# Replacements in a minibinder against chicken EDC3

The target is the YjeF N-terminal domain of Enhancer of mRNA-decapping protein 3 (EDC3) from Gallus gallus.

Target sequence: SYELHKKLLSVAEKHGLTLERRLEMTGVCASQMALSLLGGPNRLNPKNVHQRPTVALLCGPHVKGAQGISCGRHLSNHDVHVILFLPNFVKMLESITNELNLFSSTQGQQVSSVKDLPDTPVDLVINCLDCHENAFLRDQPWYKAVVDWANQNRAPVLSIDPPISEMEQGIDAKWSLALGLPLPLGERAGRVYLCDIGIPQKVFQ

Starting binder: SEKVKEIKSQIIYKYNKIFREGDDDPDDMKELLKLIRELVEERKKRVNDPKIKEVEKLIKELEKYIKKGDVKGSKEVMSKIMKVLFKIPASNN

Computed backbone of the complex, before any changes:
């Protein structure tokens, strides 16, 4: 359940598996899955520059958005053309600011307006827009605009750590990556895969 | 307006510290409530919407949970506030 998952992560934190460590593990795991979905490392050979995949990474202003930014950095380091969407906020969580700082040292692009997302289909959309406690964001014009963009773009969608329970994510995903536990997700999550973020065995007692 | 955008950004920031990072410090909930009151006052300057009264009613309920130190109840009411608050339009037009 969602409450059990929250409790698990809280206990992991007490054992030293900090948010920053979990963000890095999630970023690596999610980027490896995304690379596999894009055709694997051989597609990213420098001699195939005209075939470089483009990924649109859609992030909300919360920890799950920070997970996406970490993923974006790893993808950009593997010569994926990453376009990170994050709405412009005056104040941001430290987790987001820290991940943006690292992302800015890659070749990836950051945009704050849907107008700056590509007009043509991308190769993969990575969805990190929704967080269980942030359902209220769905009523915001920027949220509606980016969901409409994703639907019009028609690229396949991978969701990272999507919400469960009564909250449904705003975009239909072809695949979702669940963190740490094999959780049953809603119909909009598509095919679910598990990410091992390195939770120590004693946390599961 | 720029003031409203800043207040909303601070509300989202503080909300996520409390709800996603496990901050159970009652002073942080009180600070979030203060920001919410500021946004409500800004909305009252521009719009006449029944959701404003709904938020004000929920604020009174939240204050009761805060006074009792009921963290779970406080979070439940704050979640309701967030859903209503962000649906209040910027203007009557």
């Amino acid at each position: 359940s969602y409450e059990l998952h929250k409790k698990l992560l809280s206990v992991a934190e007490k054992h030293g598996l900090t948010l920053e460590r979990r963000l890095e593990m999630t970023g690596v795991c999610a980027s490896q899955m995304a690379l596999s979905l894009l055709g694997g490392p051989n597609r990213l050979n420098p001699k195939n520059v005209h075939q470089r995949p483009t990924v649109a990474l859609l992030c909300g202003p919360h920890v799950k958005g920070a997970q996406g930014i970490s993923c974006g950095r790893h993808l950009s380091n593997h010569d994926v053309h990453v376009i990170l969407f994050l709405p412009n906020f005056v104040k941001m969580l430290e987790s987001i600011t820290n991940e943006l700082n690292l992302f800015s040292s890659t070749q990836g692009q950051q945009v704050s307006s849907v107008k700056d997302l590509p007009d043509t289909p991308v190769d993969l959309v990575i969805n990190c827009l929704d967080c269980h406690e942030n359902a209220f964001l769905r009523d915001q014009p920027w949220y509606k605009a980016v969901v409409d963009w994703a639907n019009q773009n028609r690229a396949p969608v991978l969701s990272i750590d999507p919400p469960i329970s009564e909250m449904e994510q705003g975009i239909d995903a072809k695949w979702s990556l669940a963190l740490g536990l094999p959780l049953p997700l809603g119909e909009r999550a598509g095919r679910v895969y598990l990410c091992d973020i390195g939770i120590p065995q004693k946390v599961f007692q | 307006s720029e003031k409203v955008k800043e207040i909303k950004s601070q509300i989202i920031y503080k909300y996520n510290k409390i709800f996603r990072e496990g901050d159970d410090d009652p002073d942080d909930m009180k600070e979030l409530l203060k920001l919410i009151r500021e946004l409500v006052e800004e909305r009252k300057k521009r719009v006449n919407d029944p959701k404003i009264k709904e938020v004000e009613k929920l604020i009174k309920e939240l204050e009761k949970y805060i006074k009792k130190g009921d963290v779970k109840g406080s979070k439940e009411v704050m979640s309701k506030i967030m859903k209503v608050l962000f649906k209040i339009p910027a203007s009557n037009n």

All structures and binding outcomes here are computed predictions, not measurements.

## M82W and K87N

Problem: Both replacements lie in helix 4 of the starting binder, which has no reliable placement on the target. Is this mutant's predicted binding stronger or weaker?

Solution: Weaker. Its placement is also uncertain, so contacts cannot explain the decline.

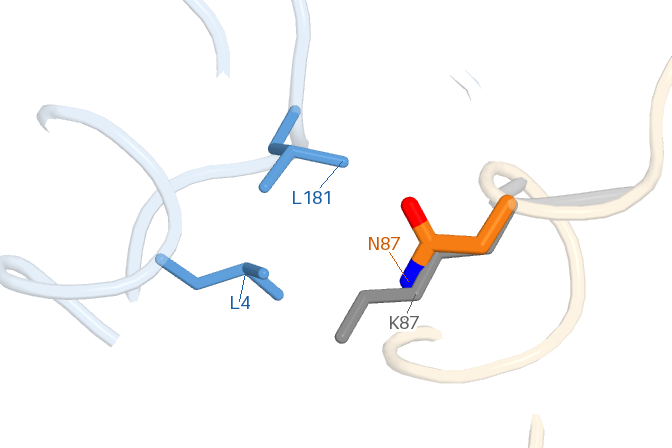
K87N near target Leu4 and Leu181, with the old binder laid onto the new pose (old side chain gray, new orange, target residues blue). Dashes in these pictures mark polar contacts in a single prediction; some don't hold up in repeat predictions, and the text doesn't count them.

## I12F

Problem: Binder Ile12, in helix 1, has no assignable contacts in the starting design. Is I12F predicted to strengthen or weaken binding?

Solution: To weaken it, again with no dependable pose to show why. The starting design stays.

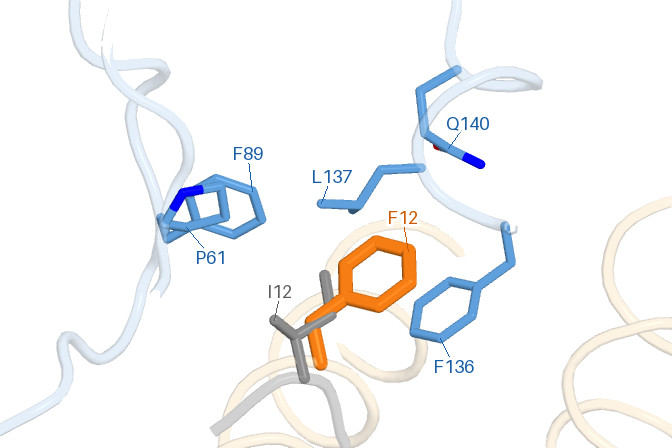
I12F beside target Phe89, Phe136 and Leu137.

## R20D

Problem: R20D shortens a helix 1 side chain and reverses its charge. Binder Arg20 has no reliably modelled partners. How does the replacement rate for predicted binding?

Solution: Highly beneficial, most likely. The binder now adopts a defined pose, with Asp20 resting against target Val63 and hydrogen bonding to its backbone. A short carboxylate probably suits a backbone NH there, whose hydrogen bond arginine's side chain cannot accept. This mutant becomes the best design so far.

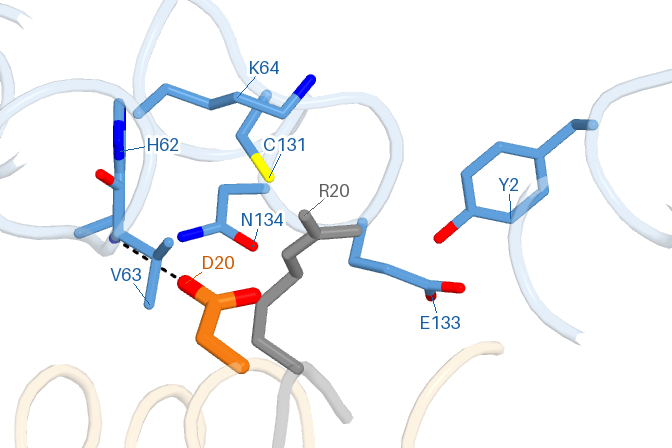
R20D beside target His62, Val63 and Lys64.

## I12Y

Problem: Binder Ile12 now lies against target Phe89 and Leu137. Is I12Y expected to strengthen binding?

Solution: No, it is probably neutral. Tyr12 leaves target Phe89, keeps Leu137, reaches Pro61, His62, Cys131 and Phe136, and bonds to the Glu133 backbone. Binder Ser9 and Tyr15 lose hydrogen bonds, so gains and losses may cancel. Ile12 stays.

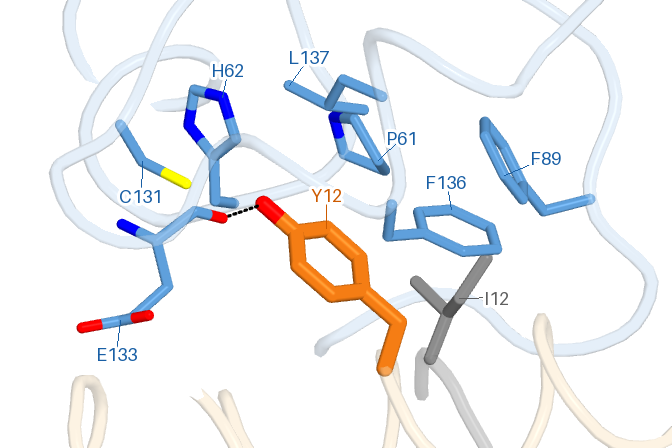
I12Y among target Pro61, Phe89, Glu133 and Leu137.

## Q10D and Y15H

Problem: In binder helix 1, Gln10 has no steady partner, while Tyr15 contacts target Glu133 and Phe136 and hydrogen bonds to the Glu133 backbone. With both replaced, is predicted binding stronger or weaker?

Solution: Stronger. His15 keeps both neighbors without the hydrogen bond, and Asp10 grazes target Lys91. The smaller ring may fit more easily, though this pair cannot apportion credit. Both replacements carry forward.

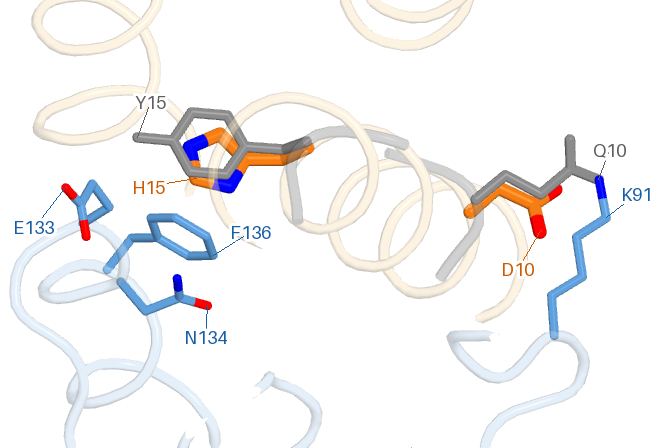
Y15H and Q10D with target Lys91, Glu133 and Phe136.

## Y13V and E21S

Problem: In binder helix 1, Tyr13 lies along the target's Lys91, Met92 and Leu93 loop. Binder Glu21 touches Leu93 and hydrogen bonds to target Glu94 and Ser95. Are these replacements predicted to strengthen or weaken binding?

Solution: To weaken it slightly. Val13 loses Leu93, and Ser21 makes no lasting contact. New hydrogen bonds from binder Lys8 and Ser9 may cushion the loss. Neither replacement is kept.

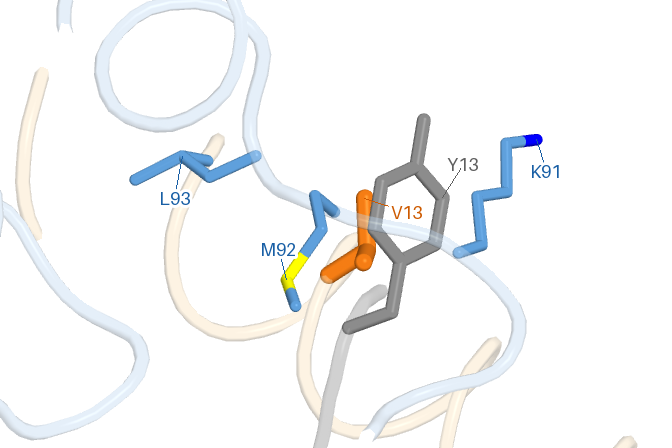
Y13V beside target Lys91, Met92 and Leu93.

## N16T

Problem: Binder Asn16, in helix 1, touches target Leu93 and hydrogen bonds to Asn134 and the Pro61 backbone. How does N16T rate for predicted binding?

Solution: Harmful, most likely. Thr16 touches target His62 and Leu93 but makes neither bond, and binder Asp20 loses its bond to Val63. Threonine probably cannot bridge two target loops as the longer amide does. Asn16 stays.

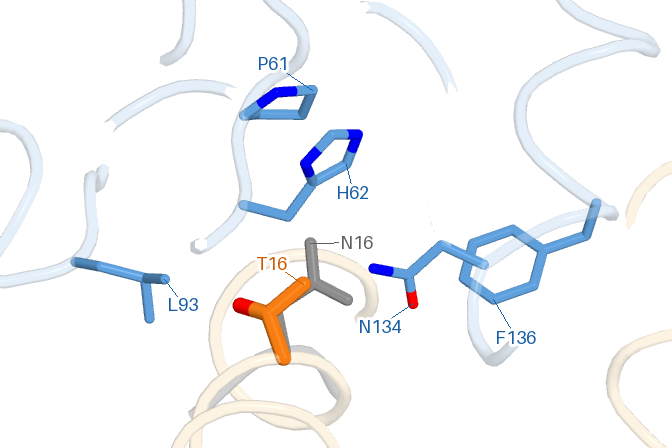
N16T among target Pro61, His62, Leu93 and Asn134.

## I12Y and D20Y

Problem: Binder Ile12 contacts target Phe89 and Leu137, while Asp20 bonds to target Val63 near the similarly charged Glu133. Is tyrosine at both positions expected to strengthen binding?

Solution: No, it probably weakens it greatly. The mutant has no trustworthy pose and is dropped. Since I12Y was neutral earlier, losing Asp20 is the likelier cause, although D20Y is not tested alone.

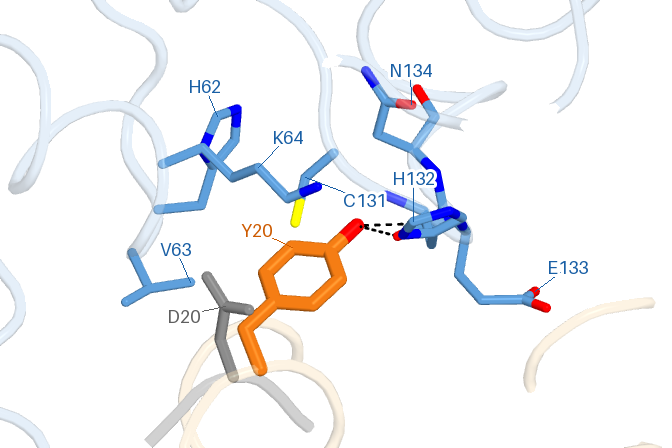
D20Y beside target His62, Val63 and Glu133.

## E21W and F86Y

Problem: Binder Glu21 engages target Leu93, Glu94 and Ser95, while Phe86, in binder helix 4, meets target Phe136. With both enlarged, is predicted binding stronger or weaker?

Solution: Far weaker, with no reliable placement. Tryptophan may crowd the site of glutamate's hydrogen bonds, or tyrosine's hydroxyl may disturb a nonpolar contact. Both are discarded.

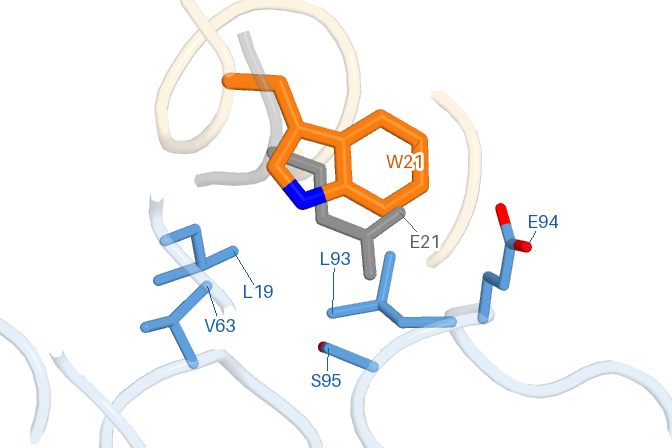
E21W near target Leu93, Glu94 and Ser95.

## H15Y

Problem: Binder His15 sits against target Glu133 and Phe136. Is restoring tyrosine, with Asp10 retained, predicted to strengthen or weaken binding?

Solution: To weaken it, even though Tyr15 regains the Glu133 backbone bond and adds contact with target Asn134. This isolates a preference for histidine that the contacts do not explain. His15 stays.

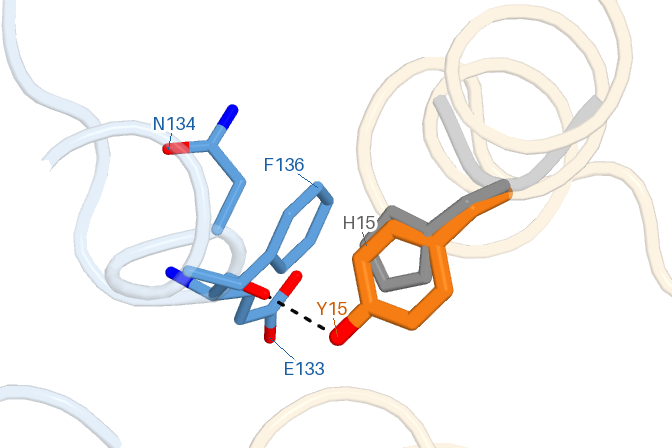
H15Y beside target Glu133, Asn134 and Phe136.

## E6K and D20E

Problem: In binder helix 1, Glu6 lacks a regular partner and Asp20 bonds to the target's Val63 backbone. How does replacing both rate for predicted binding?

Solution: Harmful, most likely. Lys6 remains unengaged and Glu20 keeps the bond, but binder Ile12 loses target Leu137, and binder Glu21 loses Leu93 and the Ser95 backbone. The longer acid may displace the helix, though the charge reversal could also matter. Neither is kept.

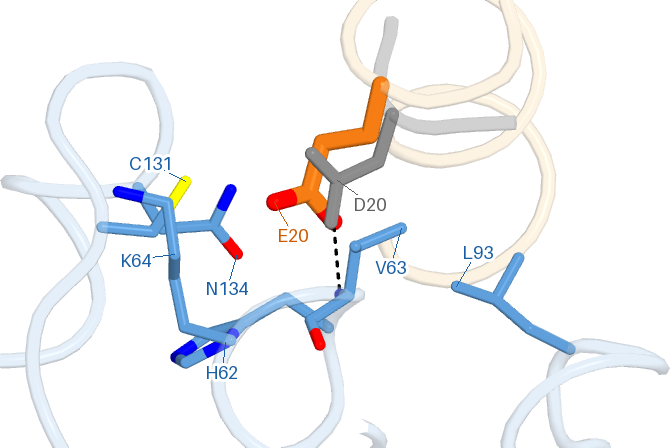
D20E beside target His62, Val63 and Cys131.

## D10S and M82I

Problem: Binder Asp10 brushes target Lys91, and binder Met82 leans on target Phe136. Are these replacements expected to strengthen binding?

Solution: No, they are probably neutral. Ser10 has no stable contact and Ile82 still meets Phe136, suggesting some tolerance at both positions. The best design so far is unchanged.

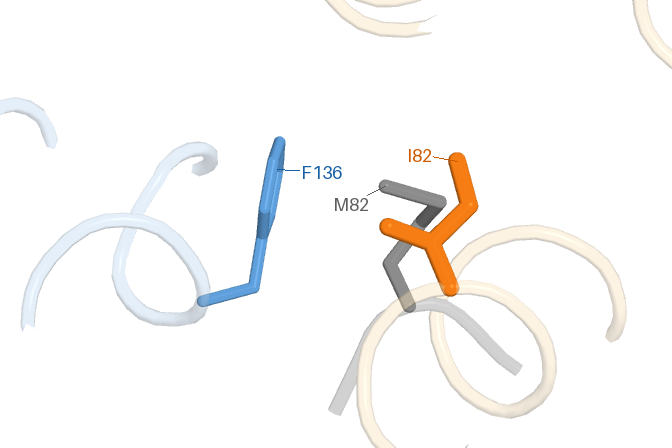
M82I beside target Phe136.

## I12Q

Problem: I12Q puts a polar amide where binder Ile12 meets target Phe89 and Leu137. Is predicted binding stronger or weaker?

Solution: Neither; about equal. The binder shifts, setting Gln12 against target Phe136 and Leu137. A new salt bridge from binder Asp10 to target Lys91 may help offset losses, including binder Asn16's bond to Pro61. Ile12 stays.

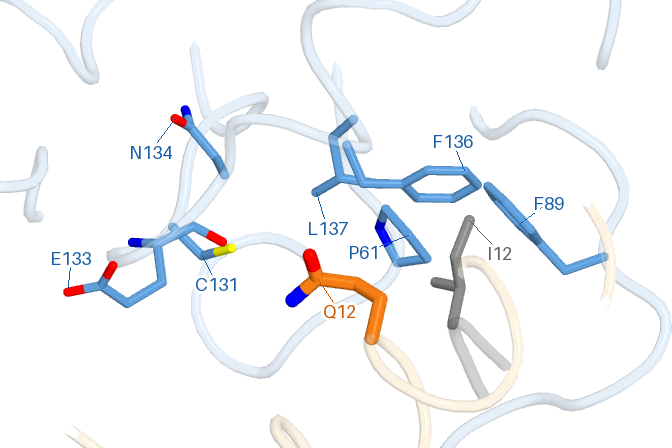
I12Q among target Phe89, Phe136 and Leu137.

## K8I and F19I

Problem: In binder helix 1, Lys8 just reaches target Gln140, and Phe19 rests on target Glu133. Is isoleucine at both positions predicted to strengthen or weaken binding?

Solution: To strengthen it slightly. Both positions keep their partners, so contacts reveal neither the cause nor which replacement matters. Both carry forward.

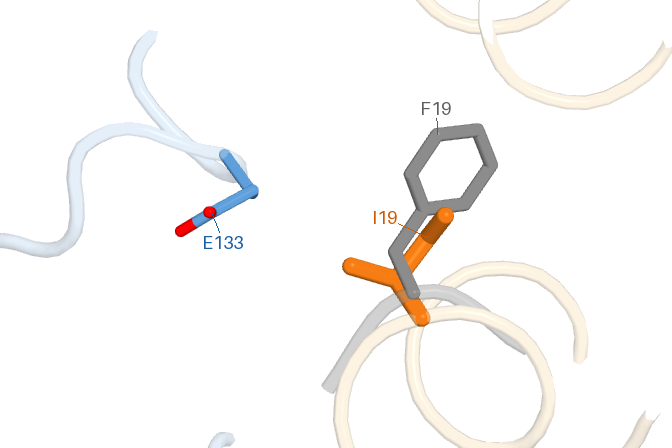
F19I beside target Glu133.

## I12Y and H15Y

Problem: Binder Ile12 contacts target Phe89 and Leu137, and binder His15 contacts target Glu133 and Phe136. Are two tyrosines expected to strengthen binding?

Solution: No, they probably weaken it greatly. Tyr12 bonds to target Asn134 and Tyr15 to the Glu133 backbone, but binder Asn16 loses its Pro61 bond and binder Lys87 its salt bridge to target Asp139. Those losses may outweigh the gains. The earlier, neutral I12Y mutant also carries both tyrosines, so the cost seems to depend on the surrounding sequence. Neither is kept.

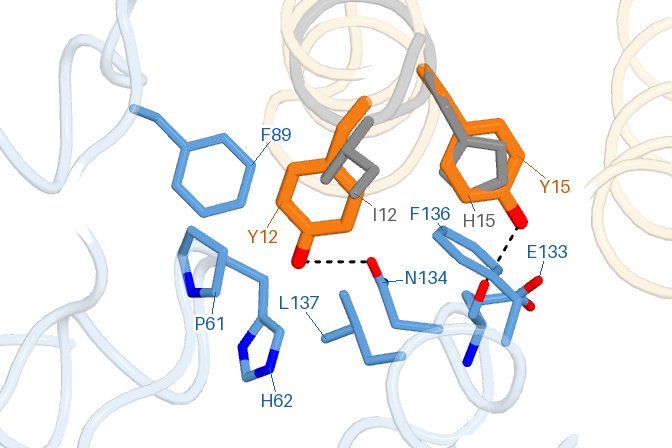
I12Y and H15Y among target Pro61, Glu133, Asn134 and Phe136.

## The resulting design

The best design overall carries K8I, Q10D, Y15H, F19I and R20D. It is predicted to bind far better than the start, with moderate confidence in the modelled interface.

Final sequence: SEKVKEIISDIIYKHNKIIDEGDDDPDDMKELLKLIRELVEERKKRVNDPKIKEVEKLIKELEKYIKKGDVKGSKEVMSKIMKVLFKIPASNN

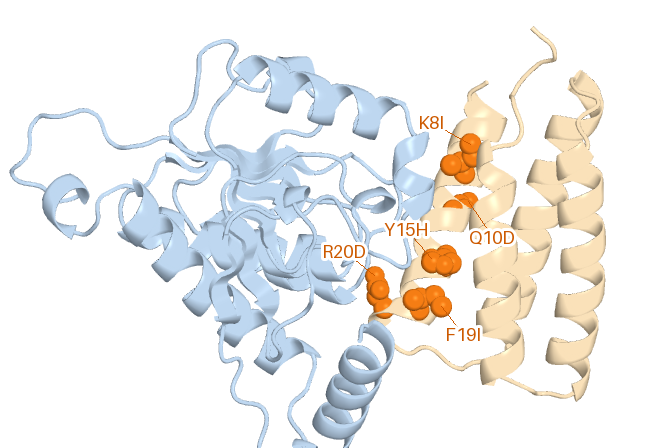
The final complex, with the target pale blue, the binder pale orange and side chains that differ from the start as orange spheres.

## What this target wants

The predictions favor an interface carried by binder helix 1. Aspartate at 20 brings the largest gain and bonds to the target's Val63 backbone. Asparagine at 16 bridges target Pro61 and Asn134, and histidine is preferred to tyrosine at 15. Binder Tyr13 and Glu21 hold the target stretch from Lys91 to Ser95, while binder Ile19 meets Glu133. Position 12 is more tolerant, with glutamine roughly matching isoleucine. Binder helix 4 supplies nonpolar side chains at 82 and 86 for target Phe136, and lysine at 87 for target Asp139.

The predictions disfavor arginine at 20, threonine at 16 and tyrosine at 15. Paired replacements also argue, less directly, against tyrosine or glutamate at 20 and tryptophan at 21. Overall, they favor preserving the hydrogen bonds from positions 16 and 20 over adding contacts with larger side chains.